# Substitutions in a minibinder against the ATPase CbiO

The target was CbiO, the ATPase of an ABC-type cobalt transport system from Thermoproteota, possibly a single domain of the full protein.

Target sequence: MSVIEARNLWFSYTRKNPVLKGVNLRVKAGEVVALAGPTGSGKSTLLLLLAGLLTPDKGEVLLDGRPLSEQLPMARQRIGILFQNPDDQLFNPTVYDEIAYALRSLGLEESIVRERVHSIARQLGIEELLPQPPYKLSIGQRRLVALASILVYDPDILLLDEPTANLDRQGIMVLSRAIRTAARRGKIVIMASHDLDAIIEYSTRTCILHDGRLYCKPTLDALREGVFETTSLPIPLGIRLLKYSLGGWEKVAELAKTVRRKPDGA

Starting minibinder, 73 residues: MKKKKFTFEELKSLDLGSMSEDEKIDELMKFDASDVTEEELAEVDKYLKKQGFDENDIKKSFKNYFKSLFRRR

In silico complex, binder last:
């Protein structure tokens, strides 16, 4: 069972302004952690550190109890990261090539590559896009292609930077299904998000990044205690009205708990 | 999905009478209402009740909103 851990992480792009100031986080298989905080708070930086794409100034990232730095490069195939801007991630001439890239890098036979590319493309509803160049796609479609390119090699850990951004309702439903499937299969999901309804729906814990420090609690406890009112996180009118009508966050949390406990396939 | 700042004028511009209950809650979830006062929420609630969308409709729609995301697997 996979475990990823940040221990006392400090990071600065410059020596004068640390972005992270002693961040601790431990995430086990099957957990979905939401990282919340304003733009520029360090959410993307933390994801890059957990992916082994940045080196911390102090502290370390552990994968299964051992320093990630000692497990690279092989451990990269266990970690999938979805960047905030899909154009930072998509480099290949066609959607097919983009999704196939990681499998080819692992040395898989082309018949297996083709089978897996088509399989993941069907699951995400993008199979018809496979022959297209990525530049012809909408930004939401490009995000689904980027998601396919990491899901195709079945990593243990998914690091998702604002995954709902620019998705229409159907794209959000596809993403929602992928996140829940990953969690049911024992994957780790860590997503940077400011979408409170997504946080309530998917996450087991919410971690708020503020002034370089990270504070985590179970998502339903955060909701019950009104924590999201004290963040810069947008709160939808529908949720504000629900709290108003029910008479408090405690009642909203009870309702949310009821909805989450009754999965349709369990 | 980026939520837009709530204004009462924008809510009033929606043709809520032509929408299903699910469509109404979808629209309500699109607004960022972080800065909305309790007084303003009371006025919105009163307006929605006049449109035939009361506390029980809101509670039901919240459950259906989250359940609908689960059903499309």
């Amino acid at each position: 069972m996979s475990v990823i851990e940040a221990r006392n992480l400090w990071f600065s792009y410059t020596r004068k302004n640390p972005v992270l100031k002693g961040v601790n986080l431990r995430v086990k298989a099957g957990e979905v952690v939401a990282l919340a905080g304003p733009t520029g708070s360090g959410k993307s930086t933390l994801l890059l550190l957990l992916a082994g794409l940045l080196t911390p100034d102090k502290g370390e990232v552990l994968l299964d109890g051992r320093p990630l730095s000692e497990q690279l490069p092989m451990a990269r195939q266990r970690i999938g990261i979805l960047f905030q801007n899909p154009d930072d991630q998509l480099f290949n001439p066609t959607v097919y090539d983009e999704i196939a890239y990681a499998l080819r890098s692992l040395g898989l036979e082309e018949s297996i590559v083709r089978e897996r590319v088509h399989s993941i493309a069907r699951q995400l509803g993008i199979e018809e896009l496979l022959p297209q160049p990525p530049y012809k796609l909408s930004i939401g479609q490009r995000r689904l292609v980027a998601l396919a390119s990491i899901l195709v090699y079945d990593p243990d850990i998914l690091l998702l930077d604002e995954p709902t951004a620019n998705l229409d309702r159907q794209g959000i439903m596809v993403l929602s299904r992928a996140i829940r499937t990953a969690a049911r299969r024992g994957k780790i999901v860590i997503m940077a998000s400011h979408d409170l309804d997504a946080i309530i729906e998917y996450s087991t814990r919410t971690c708020i990044l503020h002034d370089g420090r990270l504070y985590c609690k179970p998502t339903l406890d955060a909701l019950r205690e009104g924590v999201f009112e004290t963040t810069s996180l947008p709160i939808p009118l529908g949720i504000r009205l629900l709290k108003y009508s029910l008479g408090g966050w405690e009642k909203v949390a009870e309702l949310a708990k009821t909805v989450r406990r009754k999965p349709d396939g369990a | 999905m980026k939520k837009k700042k709530f204004t009462f004028e924008e809510l009033k511009s929606l043709d809520l009478g032509s929408m299903s209950e699910d469509e109404k809650i979808d629209e309500l979830m699109k607004f960022d209402a972080s800065d909305v006062t309790e007084e303003e929420l009371a006025e919105v609630d009163k307006y929605l009740k006049k449109q035939g969308f009361d506390e029980n409709d809101i509670k039901k729609s919240f459950k259906n909103y989250f359940k609908s995301l689960f059903r499309r697997r």

The site centered on a target loop, Leu233 to Pro236, and the largely hydrophobic helix that followed it. Nearby lay the target's Leu255 and Val259, an acidic patch of Asp195, Asp197 and Glu201, and a helix bearing Arg169 and Arg180.

All structures and binding effects described here were computed, not measured, and however reasonable they look, they remain predictions. Each mutant was compared with the parent sequence, meaning the best design up to that point.

## The binder's termini and the charged patches

The first mutant combined Lys3→Arg, Glu38→Asp and Leu69→Ile, and was predicted to be neutral. Like the lysine, Arg3 in the N-terminal loop formed salt bridges with target Asp195 and Asp197. The shorter Asp38 lost the salt bridges to target Arg240 and Lys243. Ile69, in helix 4, gave up a backbone hydrogen bond to target Arg180 and contact with Glu201, and only grazed the target. None of the three was kept.

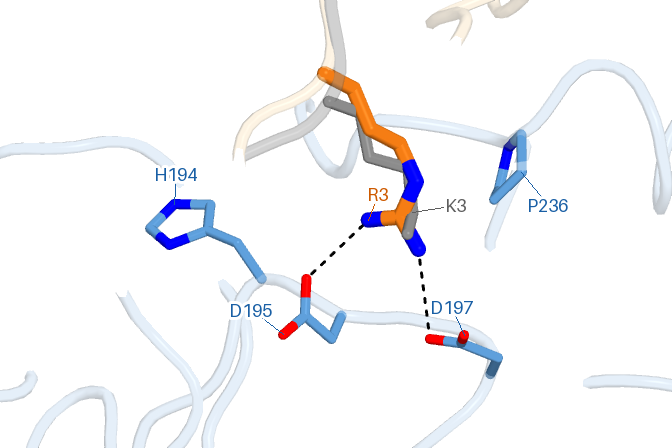
Lys3→Arg near target Asp195, Asp197 and Pro236, with the old side chain gray, the new one orange and target residues blue. In every panel, a dashed line is a polar contact in that particular model; the text counts only contacts that most of the models share.

With Lys3→Arg and Leu69→Thr together, predicted affinity increased. Arg3 again reproduced the lysine's contacts, while the smaller, polar Thr69 rested against target Ser176 in place of Arg180 and Glu201. The contacts offered no clear reason for the gain, and neither substitution was tested alone. This mutant became the parent sequence.

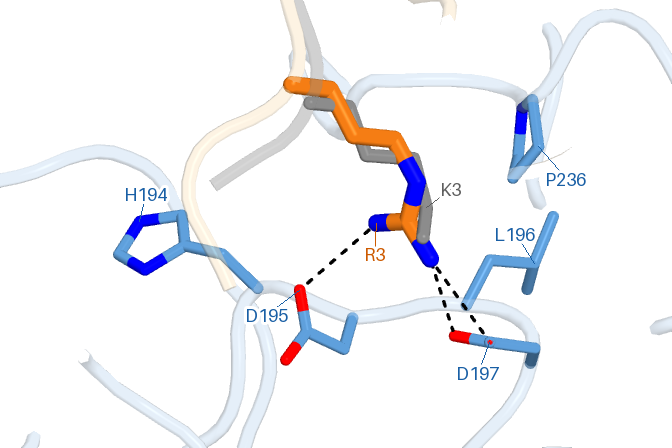
Lys3→Arg beside target His194, Asp195, Asp197 and Pro236.

The combination of Ile25→Phe, Lys59→Gln and Arg73→Asn was predicted to strengthen binding. In helix 2, where isoleucine had made no lasting contact, Phe25 reached target Gly238, whose lack of a side chain leaves room for a ring. In helix 4, Lys59 had touched only target Leu246, whereas Gln59 also met Leu242 and Leu255. An uncharged side chain may have suited these leucines better. Asn73 lost the arginine's faint contact with target Met173. All three were carried forward, their separate contributions unknown.

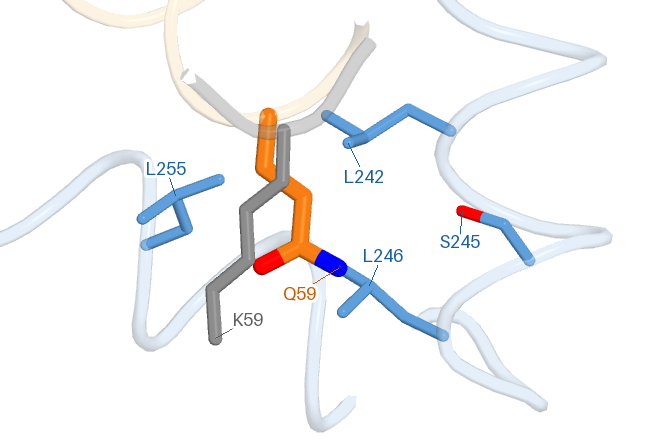
Lys59→Gln among target Leu242, Ser245, Leu246 and Leu255.

Arg3→Asp reversed a charge, yet was predicted to be harmless. The salt bridges to target Asp195 and Asp197 gave way to a hydrogen bond with His194 and a like-charge approach to Asp195. Meanwhile the binder's Lys2 paired with target Asp197, which suggested that the lysine-rich terminus could compensate. Arg3 was retained.

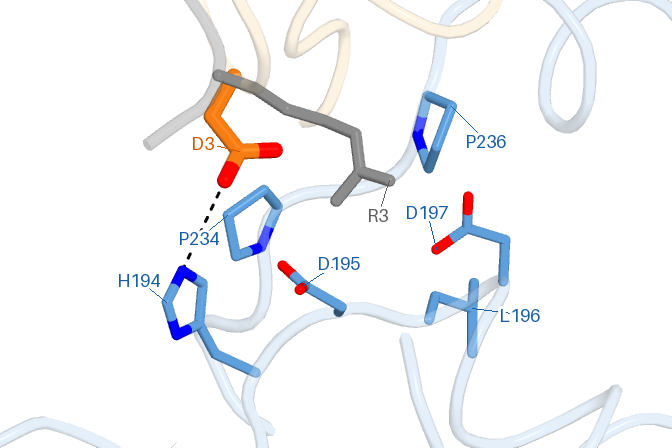
Arg3→Asp near target His194, Asp195, Asp197 and Pro234.

Arg71→Gly, in the C-terminal loop, was computed to be favorable. The arginine had no stable target contact, and the glycine merely brushed target Met173. Elsewhere, binder Asp26 regained a salt bridge to target Arg169, while binder Met1 and Phe66 picked up target Asp197 and Ile200, respectively. The benefit was probably indirect, perhaps from a more flexible tail or less positive charge near the target's arginines. Gly71 joined the parent sequence.

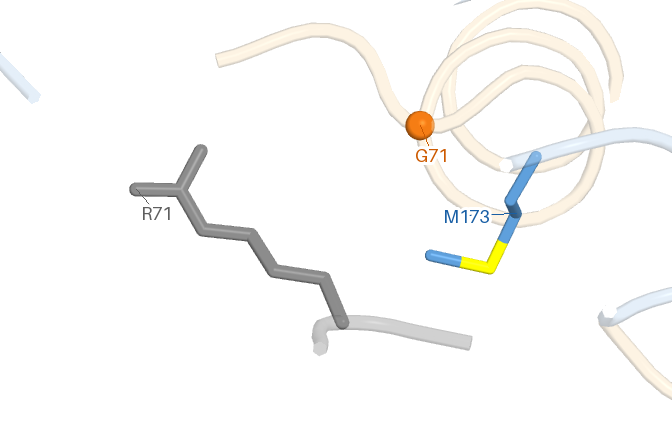
Arg71→Gly near target Met173, with the old binder overlaid on the new pose.

## The central loop and flanking helices

Phe31→Tyr left predicted affinity essentially unchanged. In the binder's central loop, between helices 2 and 3, either ring lay against target Leu237, and the backbone hydrogen bond to that residue persisted. The added hydroxyl found no target partner, and the substitution was not adopted.

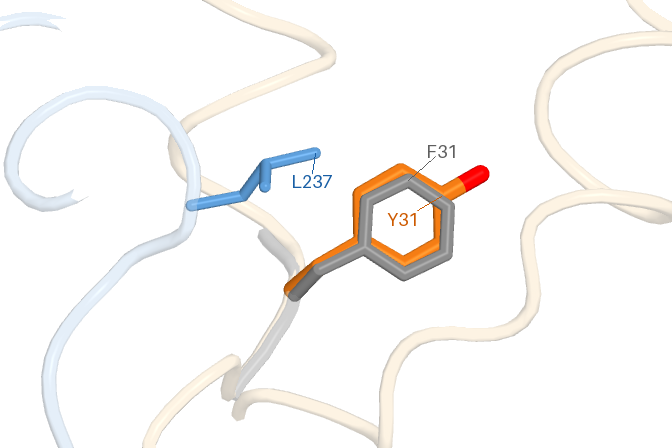
Phe31→Tyr next to target Leu237.

Ala33→Glu with Asp45→Ile was predicted to be deleterious. Ala33 had nestled against target Leu237 and Arg240, its backbone hydrogen-bonded to Ile235 and Arg240. Glu33 kept only the Ile235 bond. Binder Ser34 also lost its hydrogen bonds to the target loop, and binder Glu38 its salt bridge to target Arg240. In helix 3, Ile45 added target Leu241 to the existing Tyr244 contact. The losses pointed toward position 33, though this pair alone could not establish that. Both were discarded.

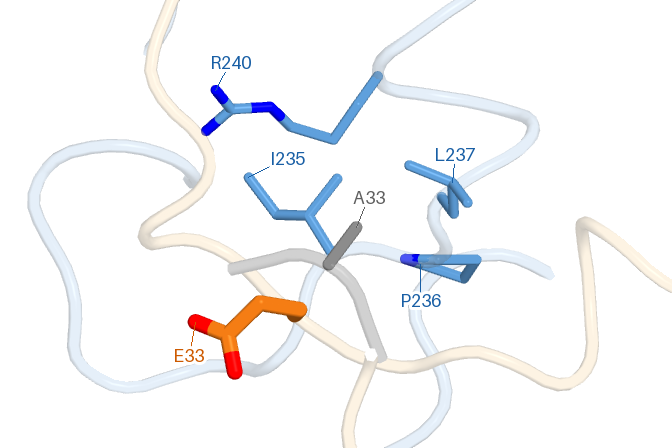
Ala33→Glu beside target Ile235, Pro236, Leu237 and Arg240.

For Met29→Phe, Phe62→Leu and Gly71→Ala together, predicted affinity decreased sharply. Phe29 touched the same target residues as the methionine (Asp197, Pro236, Gly238 and Ile239), although binder Phe25 lost target Gly238. In helix 4, Phe62 had spanned target Leu242, Leu255, Ala256 and Val259, but leucine reached only Leu242. Ala71 made no persistent contact. An underfilled hydrophobic pocket at position 62 was a plausible cause, without excluding the other substitutions. The parent sequence stood.

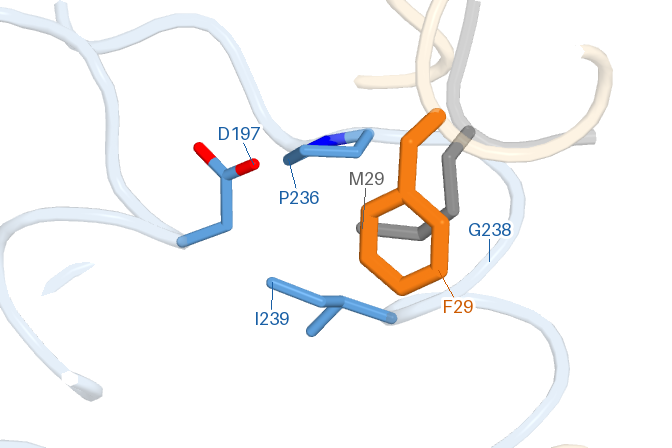
Met29→Phe among target Asp197, Pro236, Gly238 and Ile239.

## Helix 4 and the hydrophobic surface

The single substitution Phe70→Tyr was computed to be neutral. In the parent sequence, the ring sat among target Ile172, Ser176, Asp197, Ala198, Glu201 and Tyr202. Tyrosine preserved these contacts and added hydrogen bonds to target Asp197 and the Ala198 backbone. The new bonds may only have repaid the cost of taking a hydroxyl out of water. Phe70 stayed.

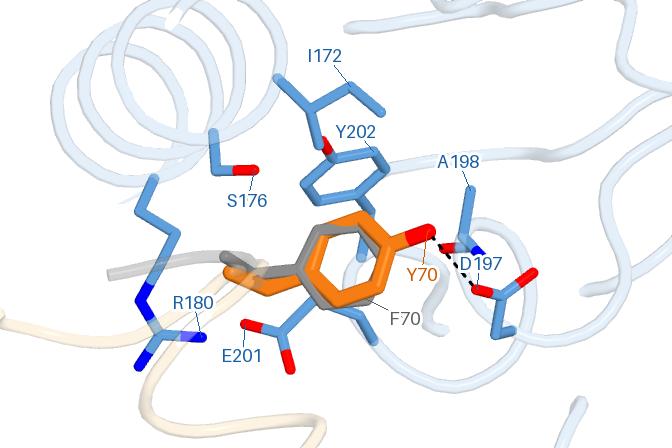
Phe70→Tyr surrounded by target Ile172, Ser176, Asp197, Ala198, Glu201 and Tyr202.

Thr69→Ile was predicted to be harmless. Thr69, by then hydrogen-bonded to target Arg169, was replaced by a nonpolar side chain that simply leaned on that arginine. The hydroxyl therefore seemed dispensable, with either β-branched residue acceptable. The parent sequence kept threonine.

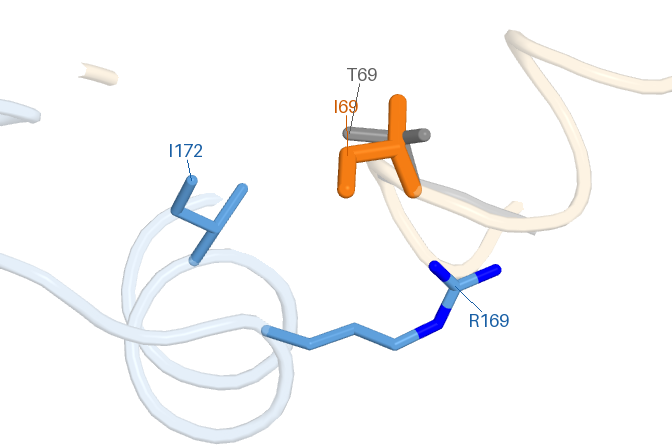
Thr69→Ile near target Arg169 and Ile172.

Phe31→Ile paired with Phe62→Tyr was predicted to weaken binding greatly. The mutant could not be placed reliably on the target, so its contacts could not be read. Isoleucine removed the ring that had covered target Leu237, and tyrosine added a hydroxyl to the ring that had faced target Leu242, Leu255, Ala256 and Val259. Either change could have been responsible, and neither was kept.

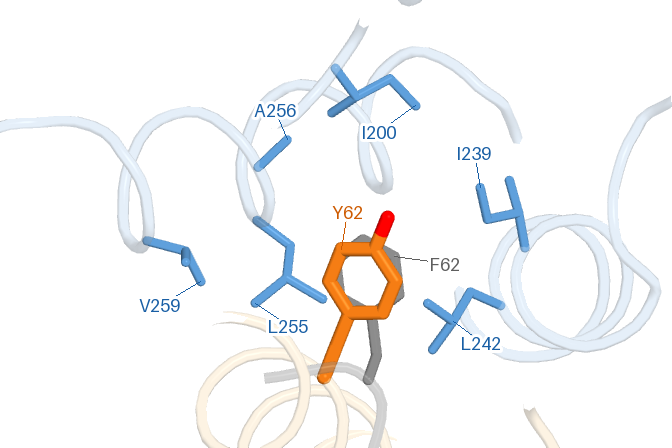
Phe62→Tyr with target Ile200, Ile239, Leu242, Leu255, Ala256 and Val259.

## Helix 3 and the rim

Predicted affinity held steady with Leu41→Val and Lys63→Phe. The smaller Val41 still met target Arg240, Leu241 and Tyr244, and binder Leu48 now touched target Leu241 too. Phe63 kept the lysine's contact with target Val259 but not Leu255, so the ring covered no new ground. Binder Ser34 exchanged its hydrogen bonds for simple contact with the target loop, suggesting that those bonds were not essential. The parent sequence was unchanged.

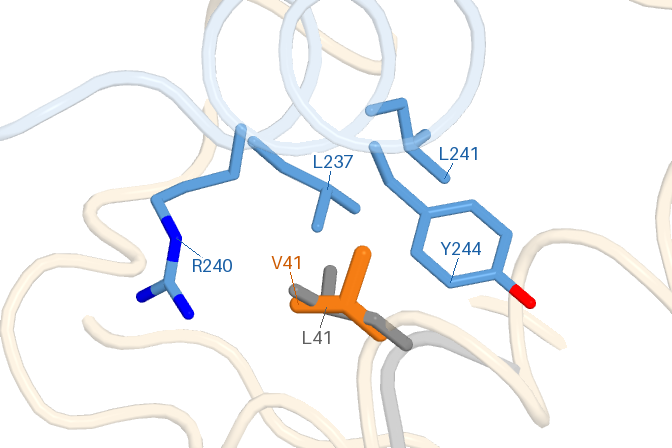
Leu41→Val against target Leu237, Arg240, Leu241 and Tyr244.

A mutant carrying Gly17→Lys, Asp45→Gln and Ser68→Thr was predicted to be neutral. Position 17 stayed clear of the target, Gln45 lay on target Tyr244 as the aspartate had, and Thr68 preserved the serine's hydrogen bond to target Arg169. Binder Glu38 lost its salt bridge to target Arg240 without evident net cost. These substitutions were not carried forward.

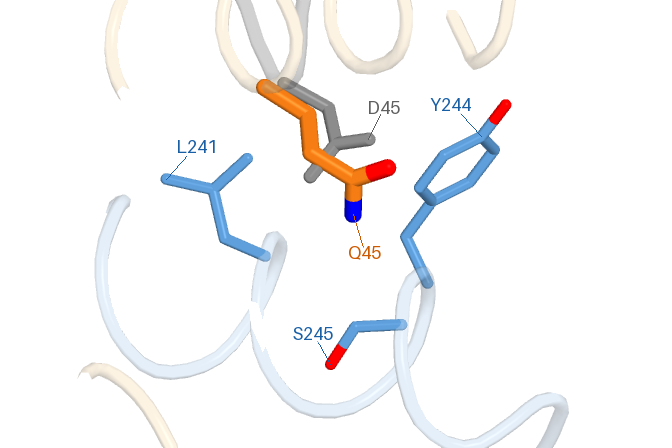
Asp45→Gln near target Leu241, Tyr244 and Ser245.

## Around target Pro236 and Asp197

On its own, Ala33→Glu was computed to be unfavorable. Glu33 kept the backbone bond to target Ile235 and touched Pro236 and Leu237, but again lost Arg240 and formed no salt bridge with it. Binder Leu28 lost its backbone bond to target Leu237, and binder Ser34 its bonds to the target loop. This substitution was thus sufficient to account for the earlier decline alongside Asp45→Ile. The long, charged side chain probably disturbed a close backbone fit, and alanine was retained.

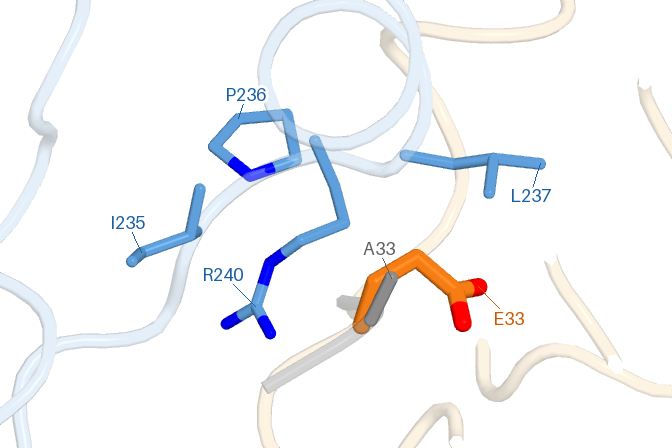
Ala33→Glu alongside target Ile235, Pro236, Leu237 and Arg240.

Together, Asp26→Ser, Met29→Phe and Phe62→Thr were predicted to be strongly deleterious. Ser26 lost the salt bridge to target Arg169. Phe29 shifted from target Pro236 and Gly238 toward Ile200 and Val259, while Thr62 left the hydrophobic pocket and hydrogen-bonded to target Arg240. Binder Phe25 and Leu28 lost contacts as well, suggesting a displaced binder. No single substitution could be blamed, and all were rejected.

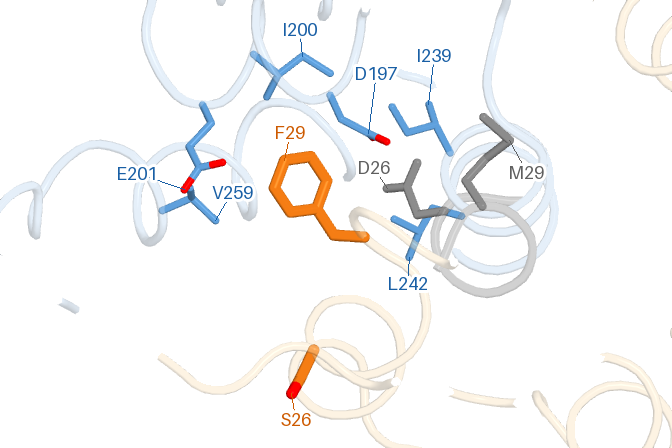
Met29→Phe and Asp26→Ser with target Asp197, Ile200, Ile239 and Val259, the old binder overlaid on the new pose.

Met1→Ala made no appreciable difference to predicted affinity. Met1 had formed a backbone hydrogen bond with target Thr164 and touched Ile172, Asp195 and Asp197, whereas alanine only skimmed target Asn166. These contacts at the chain's end apparently contributed little. The parent sequence kept Met1.

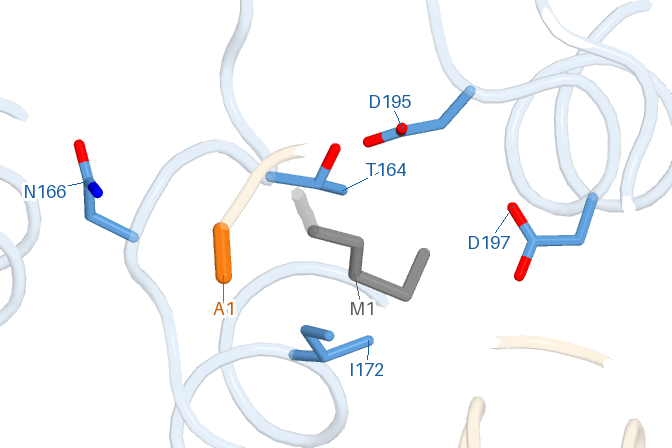
Met1→Ala near target Thr164, Asn166, Ile172, Asp195 and Asp197.

## The interface as a whole

The best design carried Lys3→Arg, Ile25→Phe, Lys59→Gln, Leu69→Thr, Arg71→Gly and Arg73→Asn. It was predicted to bind far more strongly than the starting design, with a confidently modelled interface.

Final sequence: MKRKKFTFEELKSLDLGSMSEDEKFDELMKFDASDVTEEELAEVDKYLKKQGFDENDIQKSFKNYFKSTFGRN

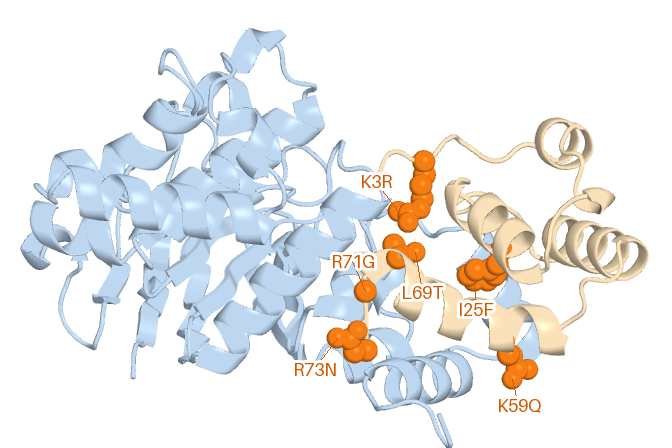
The final complex, with the target pale blue, the binder pale orange and side chains that differ from the start shown as orange spheres.

The predictions favored a binder whose backbone, from Leu28 to Val36, hydrogen-bonded closely to the target between Leu233 and Arg240. Small Ala33 suited this fit, and either phenylalanine or tyrosine at binder position 31 covered target Leu237. Helix 4 supplied aromatic side chains: Phe62 for the pocket of target Leu242, Leu255, Ala256 and Val259, Phe66 beside target Ile200, and phenylalanine or tyrosine at 70 near target Tyr202.

At the edges, the predictions favored glycine over arginine at binder position 71, and Phe25, Gln59 and Asn73 as a group. Binder positions 1, 3 and 69 tolerated quite different side chains, and extra hydrogen bonds from position 70 brought no predicted gain.

The clearest thing to avoid was glutamate at binder position 33. Replacing Phe62 also looked risky, since every mutant with a large predicted loss had done so. Each of those also carried Met29→Phe or Phe31→Ile, however, so the predictions favored keeping Met29, an aromatic residue at 31 and Phe62 together.